# Mutations in a minibinder directed at a PadR protein

The target is the transcription regulator PadR N-terminal domain-containing protein.

Target sequence: MYYVVVVEGGTTVSTQLRKGVIEICVLTMINHKDMYGYEVVEAISKVMDIKESTIYPLLRRLTAESNFETYIVKSEEGPDRKYYKITAEGKEKLKTLVDEWDKFVDDVNSILEVYRKEKMYE

Starting binder sequence: MSVKEKALKFLSKYKKLFKRYDKNGIKASNDEKAEVLMNLADFLSKKGYKVEVTEEFIEELYKAKNADEFFNKLDKFIDEVLAQ

A model of the two together, with the target as the first chain:
Amino acid sequence: MYYVVVVEGGTTVSTQLRKGVIEICVLTMINHKDMYGYEVVEAISKVMDIKESTIYPLLRRLTAESNFETYIVKSEEGPDRKYYKITAEGKEKLKTLVDEWDKFVDDVNSILEVYRKEKMYE
Amino acid sequence: MSVKEKALKFLSKYKKLFKRYDKNGIKASNDEKAEVLMNLADFLSKKGYKVEVTEEFIEELYKAKNADEFFNKLDKFIDEVLAQ
Repeated sequence: MYYVVVVEGGTTVSTQLRKGVIEICVLTMINHKDMYGYEVVEAISKVMDIKESTIYPLLRRLTAESNFETYIVKSEEGPDRKYYKITAEGKEKLKTLVDEWDKFVDDVNSILEVYRKEKMYE
Repeated sequence: MSVKEKALKFLSKYKKLFKRYDKNGIKASNDEKAEVLMNLADFLSKKGYKVEVTEEFIEELYKAKNADEFFNKLDKFIDEVLAQ
């Protein structure tokens, strides 16, 4: 799990943090239901600012790592759509990542409690 | 038929679609551009090639102004994959 040090504009470091978080998000959405690539982009974009181009290489990597299976659905208009279905391996990876994320968040929140308690007495 | 020629034949229906968009003043969406790339990458992967798809290349494809530019970029991509 990566930390982010926010610098002006948040470009390079923010991108690295987003890629780590986006993997959990992609696995979560596809665990919920089978999706094609743009469906994943739309679902995540509703809650966070992402570049659409970030999702497709991640989908390919996760599939190559056996976390997804794929199937083709013919489109009435436009190109055929490649759907991703989570595998048992993918569900296991998602659980591991969520557990690691929860631990990381708990640790950070414990430290942030110092700041929040100080703000209460201002 | 060479792998290059087979890949171009595979792309031909998408090229006709995007050229029809151009004729009608319609721009292919980023969704459609990405799906064509993913379909091409799968085609080449099934032929035994390692196919890397980067954020940078996808962004380059999104900037294509018309079908000719888009498919010229895919032609170069095929050449790069086949040169491995």

Every structure and binding outcome described here is a computed prediction, not a measurement.

## D31R

The mutation D31R, in binder helix 2, is predicted to impair binding. Like the aspartate, the arginine rests against target Y38, but it brings a positive charge near target R81, which may repel it. Binder E35 also loses its hydrogen bond to the backbone of target K82, and binder Y62 leaves target S53. The starting sequence remains the working design.

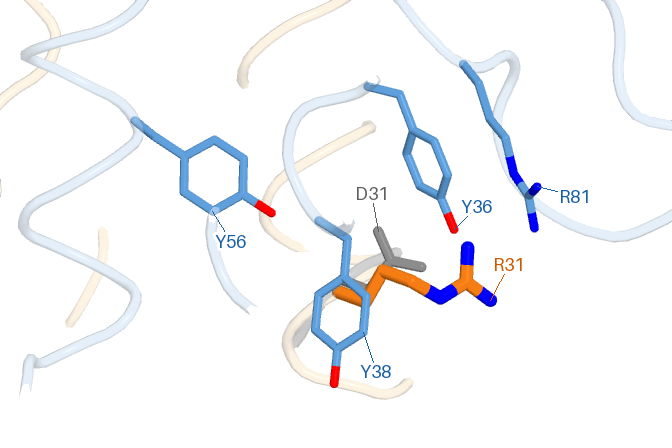
D31R near target Y36, Y38, Y56 and R81, with the old side chain gray, the new one orange and target residues blue. Dashes in these pictures mark polar contacts in a single prediction; the discussion ignores those that don't recur across predictions.

## E55L and Y62H

Together, E55L and Y62H in helix 3 are predicted to diminish binding sharply. In the working design, binder E55 forms a salt bridge with target K19 and a hydrogen bond with target T54, while binder Y62 lies against target S53. The variant cannot be placed reliably on the target, so its contacts are unknown, and it is dropped.

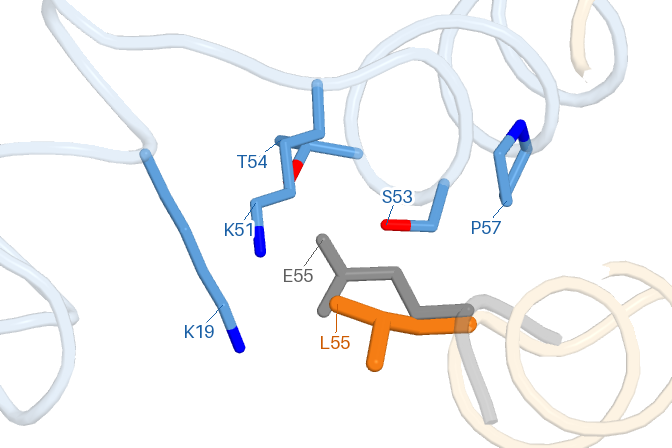
E55L with target K19, K51, S53, T54 and P57.

## Y21W and S45E

With Y21W in helix 1 and S45E in helix 2, the binder is predicted to bind more tightly. The larger tryptophan ring covers target G78, which tyrosine only grazes, and binder F18 gains contact with target P79. The glutamate replaces a hydrogen bond to target R60 with a salt bridge. Either mutation could explain the gain, and both enter the working design.

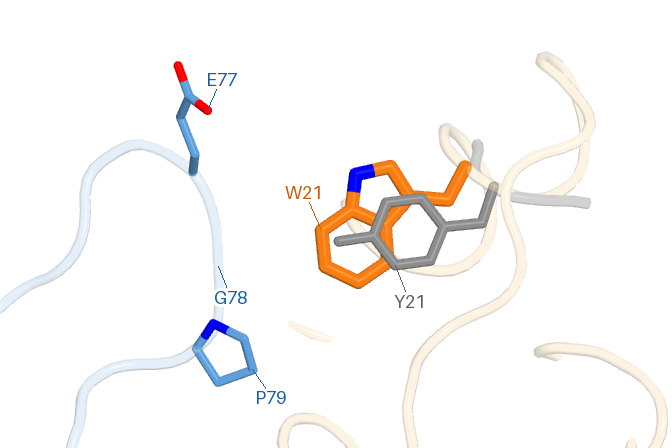
Y21W beside target E77, G78 and P79.

## N66D

The loop mutation N66D is predicted to leave binding essentially unchanged. Neither side chain makes lasting contact with the target, which probably explains why the added charge matters little. The asparagine stays.

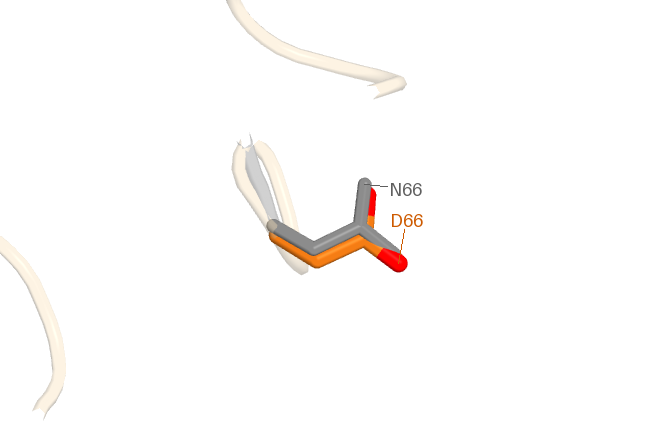
N66D, with no target residue close enough to draw.

## D31V and A41W

Combining D31V and A41W in helix 2 is predicted to impair binding severely. Valine still meets target Y38 but loses the salt bridge to target R81 that the aspartate makes in the current working design. Tryptophan spreads across target Y56, P57 and R60, while binder V51 and V53 lose their hold on R60. The new bulk may displace these contacts, and neither mutation is kept.

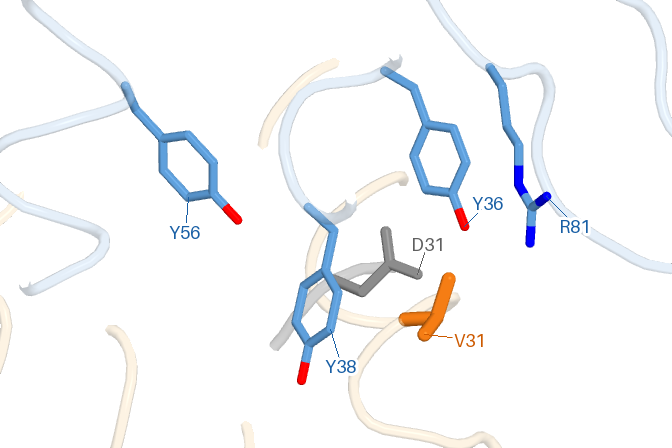
D31V among target Y36, Y38, Y56 and R81.

## D31T and A41L

A variant with D31T and A41L is predicted to bind much more weakly. Threonine trades the salt bridge with target R81 for hydrogen bonds to target E52. Leucine presses on target R60, which alanine hardly reaches, while binder V53 loses that arginine and binder Y62 loses target S53. Crowding is again plausible, although the pair cannot establish it. Both are discarded.

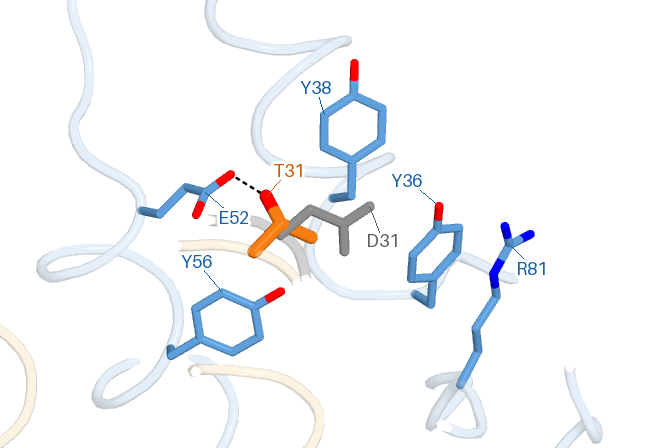
D31T with target Y36, Y38, E52, Y56 and R81.

## N39H

In helix 2, N39H is predicted to improve binding. Histidine preserves the asparagine's hydrogen bond to the backbone of target D80, and it also settles against target I72 and D80. The likely benefit is that a polar ring adds packing without giving up that bond. H39 joins the working design.

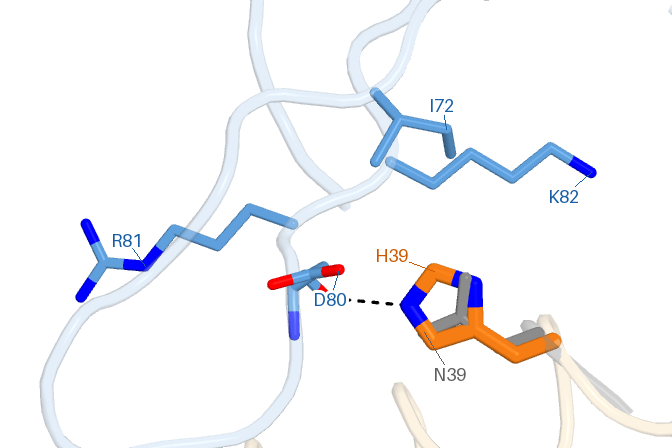
N39H beside target I72, D80, R81 and K82.

## D31E and H39Q

The helix 2 pair D31E and H39Q is predicted to diminish binding. The longer glutamate adds a hydrogen bond to target Y36 and a salt bridge to target R81. Glutamine keeps the bond to target D80 but no longer reaches target I72. That loss may outweigh the new polar contacts, and the pair is set aside.

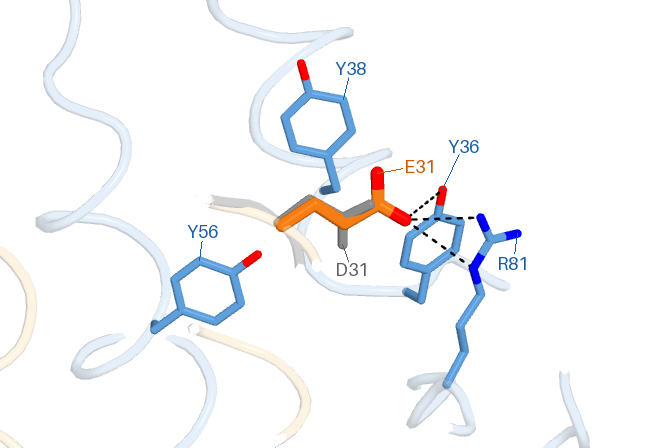
D31E near target Y36, Y38, Y56 and R81.

## E35Y and E59Y

Introducing E35Y in helix 2 and E59Y in helix 3 is predicted to impair binding greatly. Binder E35 normally bonds to the backbone of target K82, and binder E59 engages target K51 and S53. Bulky, neutral rings may suit these polar sites poorly, but no dependable model of the complex emerges to confirm this. Both glutamates stay.

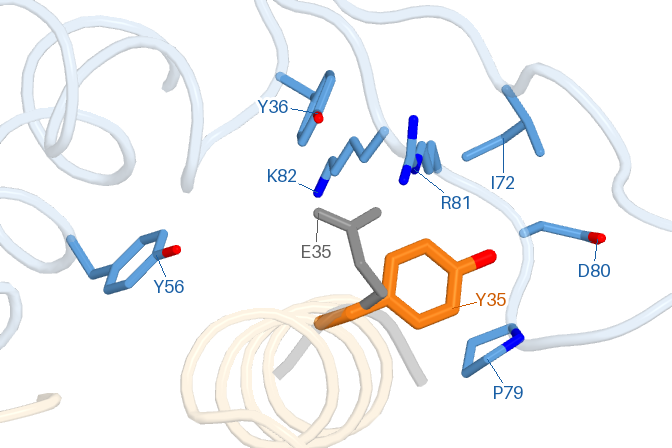
E35Y with nearby target residues, including P79, D80, R81 and K82.

## A41D and E55G

A41D in helix 2 and E55G in helix 3 are jointly predicted to diminish binding substantially. The aspartate gains a salt bridge with target R60. Glycine, however, gives up the glutamate's salt bridge, now with target K51, and its hydrogen bond to target T54, and it may also loosen the helix. Either site could be responsible, and neither mutation is adopted.

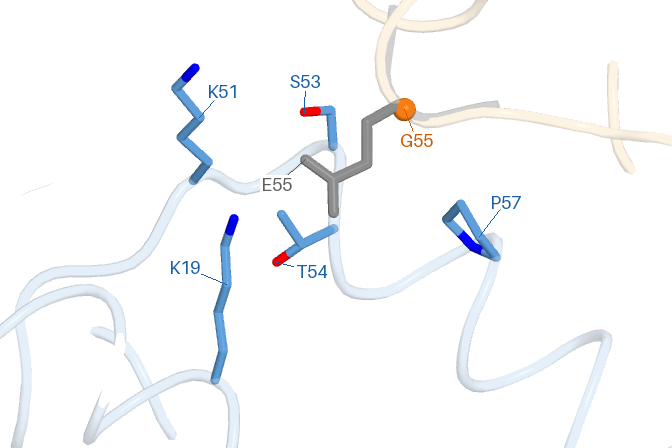
E55G beside target K19, K51, S53, T54 and P57.

## L17K and V36A

Carrying L17K in helix 1 and V36A in helix 2, the binder is predicted to bind more weakly. Lysine exchanges packing against target G78 for a hydrogen bond to its backbone, and alanine falls short of target P79. Binder Y14, F18 and W21 also lose this loop. New contacts from binder E35 to target P79 and R81 apparently cannot replace the nonpolar cradle, so the variant is dropped.

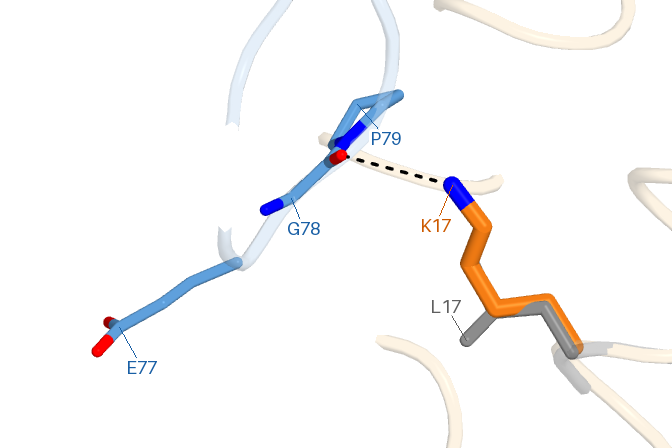
L17K next to target E77, G78 and P79.

## E45I and Y62Q

The combination of E45I in helix 2 and Y62Q in helix 3 is predicted to impair binding markedly. Isoleucine cannot form the salt bridge with target R60, and binder V51 loses its backbone hydrogen bond to that residue. Glutamine only brushes target E52 and S53, whereas tyrosine rests on the latter. Both losses may contribute, and the working design stands.

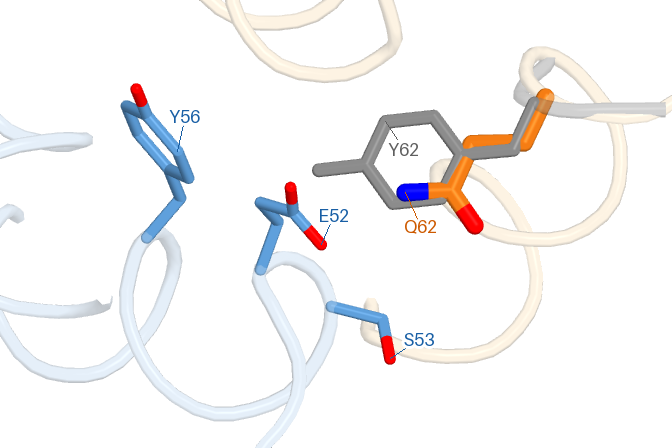
Y62Q near target E52, S53 and Y56.

## A41L

On its own, A41L in helix 2 is predicted to diminish binding steeply. The leucine's backbone bonds to target R60, but binder V51 and V53 both lose that residue, and binder F18 leaves target P79. New contacts with target Y36, Y38 and K51 do not compensate. This isolated mutation supports the inference that a larger side chain disturbs the fit around the arginine. Alanine is retained.

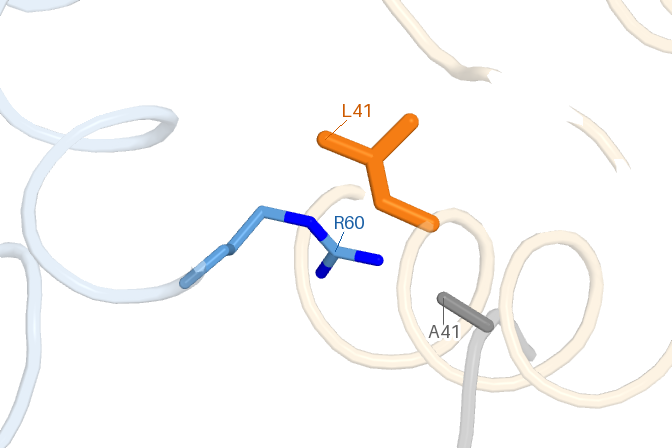
A41L beside target R60.

## E45Y and E55T

The variant bearing E45Y in helix 2 and E55T in helix 3 is predicted to bind far more weakly. It removes charges that pair with target R60 and K51, a possible cause, but its position on the target is too uncertain to interpret further. It is not carried forward.

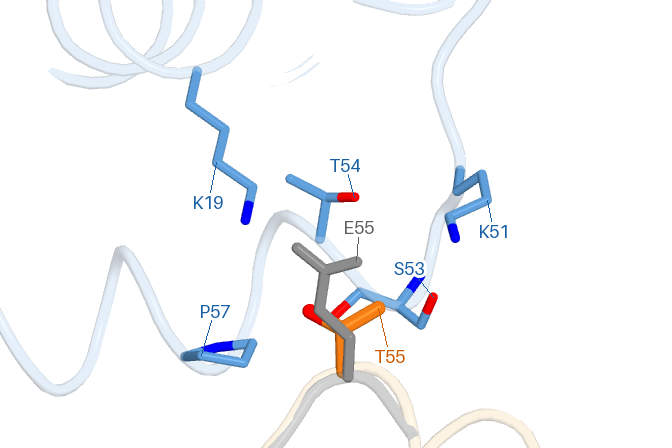
E55T, superimposed on the earlier design's pose, with target K19, K51, S53, T54 and P57.

## E35Y and V51F

Pairing E35Y in helix 2 with the loop mutation V51F is predicted to impair binding severely. Beforehand, binder E35 bonds to the backbone of target K82, and the backbone of binder V51 bonds to target R60. The variant has no reliable docked arrangement and is rejected. Both variants containing E35Y behave this way, though neither isolates it.

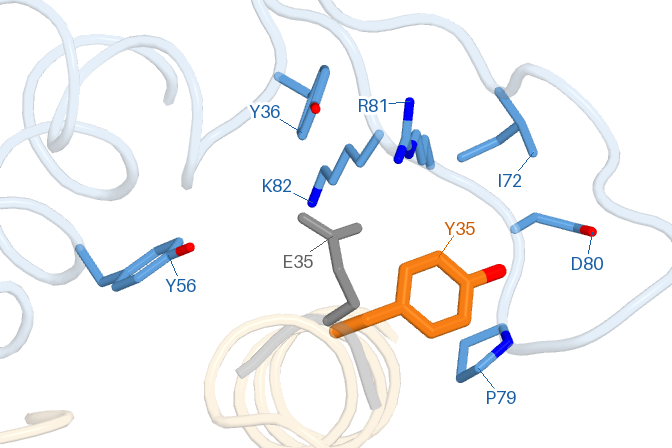
E35Y amid target residues including Y36, Y56, I72 and K82.

## D31K

D31K in helix 2 is predicted to have little effect on binding. Lysine keeps the contact with target Y38 while sitting near the positive target R81, and binder F18 loses target P79. Charge repulsion alone therefore seems insufficient to explain the earlier D31R result, although the working design has since changed. The aspartate remains.

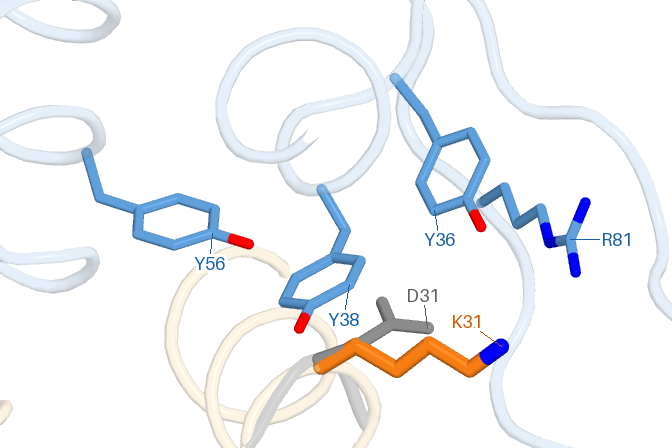
D31K with target Y36, Y38, Y56 and R81.

## D31S and E55K

With D31S in helix 2 and E55K in helix 3, predicted binding stays about the same. Serine still meets target Y38, and lysine still meets target S53, but the bonds to target K51 and T54 disappear. Those bonds thus appear dispensable here, which cautions against blaming them for earlier losses. The working design is unchanged.

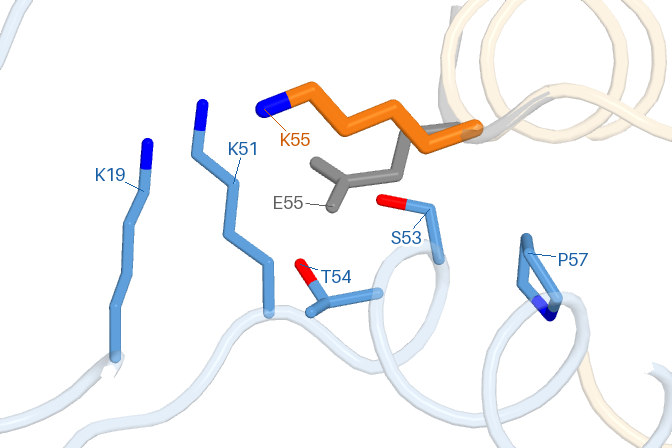
E55K near target K19, K51, S53, T54 and P57.

## W21R and H39W

W21R in helix 1, together with H39W in helix 2, is predicted to diminish binding. Arginine replaces ring packing on target G78 with a hydrogen bond to the backbone of target E77. The new tryptophan keeps the histidine's contacts and adds target K82. Lost packing at the loop is a plausible cause, but a cost from the larger ring cannot be excluded. Neither mutation is kept.

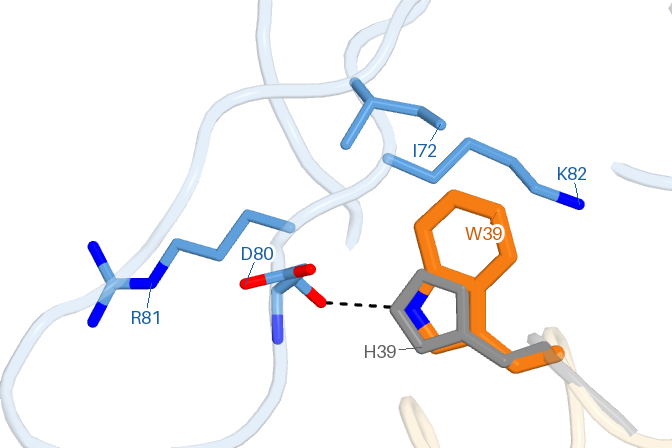
H39W beside target I72, D80, R81 and K82.

## K46A and Y62F

K46A in helix 2 and Y62F in helix 3 are together predicted to boost binding. Neither lysine nor alanine at binder position 46 consistently touches the target. Phenylalanine, lacking the hydroxyl, lies against target E52 as well as S53. Binder D31 gains a backbone hydrogen bond to target E52, despite their like charges. The contacts suggest a closer fit there, although K46A may contribute indirectly. Both mutations are kept.

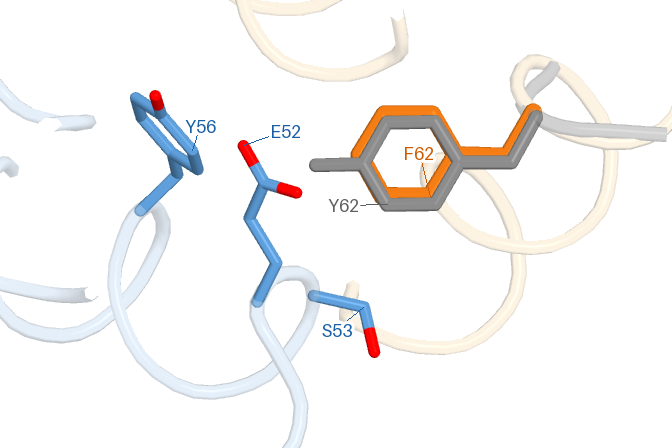
Y62F with target E52, S53 and Y56.

## Y21W, N39H, S45E, K46A and Y62F combined

The best design carries these five mutations and is predicted to bind far more tightly than the starting binder, with a confidently modelled interface.

Final sequence: MSVKEKALKFLSKYKKLFKRWDKNGIKASNDEKAEVLMHLADFLEAKGYKVEVTEEFIEELFKAKNADEFFNKLDKFIDEVLAQ

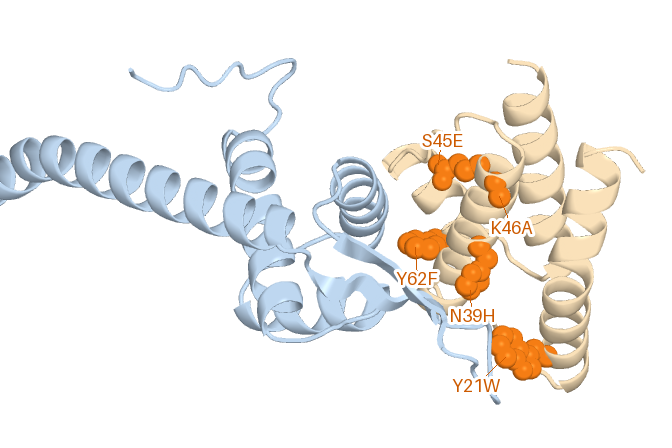
The final complex, with the target pale blue, the binder pale orange and the mutated side chains as orange spheres.

At target G78 and P79, the predictions favor a largely nonpolar cradle built from binder Y14, L17, F18, W21 and V36. Beside it, they favor polar side chains that bond to the target backbone: binder E35 for target K82, and binder H39, which also reaches target I72, for target D80.

Target R60 appears best served by a glutamate at binder position 45, packing from binder M38 and V53, the backbone of binder V51, and a small alanine at position 41. Around target S53, the favored design presents hydrophobic I58 and F62 alongside E55 and E59, although an acid at position 55 seems optional. Binder positions 31 and 66 tolerate some substitution.

The predictions most clearly disfavor enlarging binder A41. With less certainty, because the evidence comes from paired mutations, they also disfavor tyrosine at position 35, losing the acid at 45, glutamine or histidine at 62, and charged or smaller side chains in the cradle.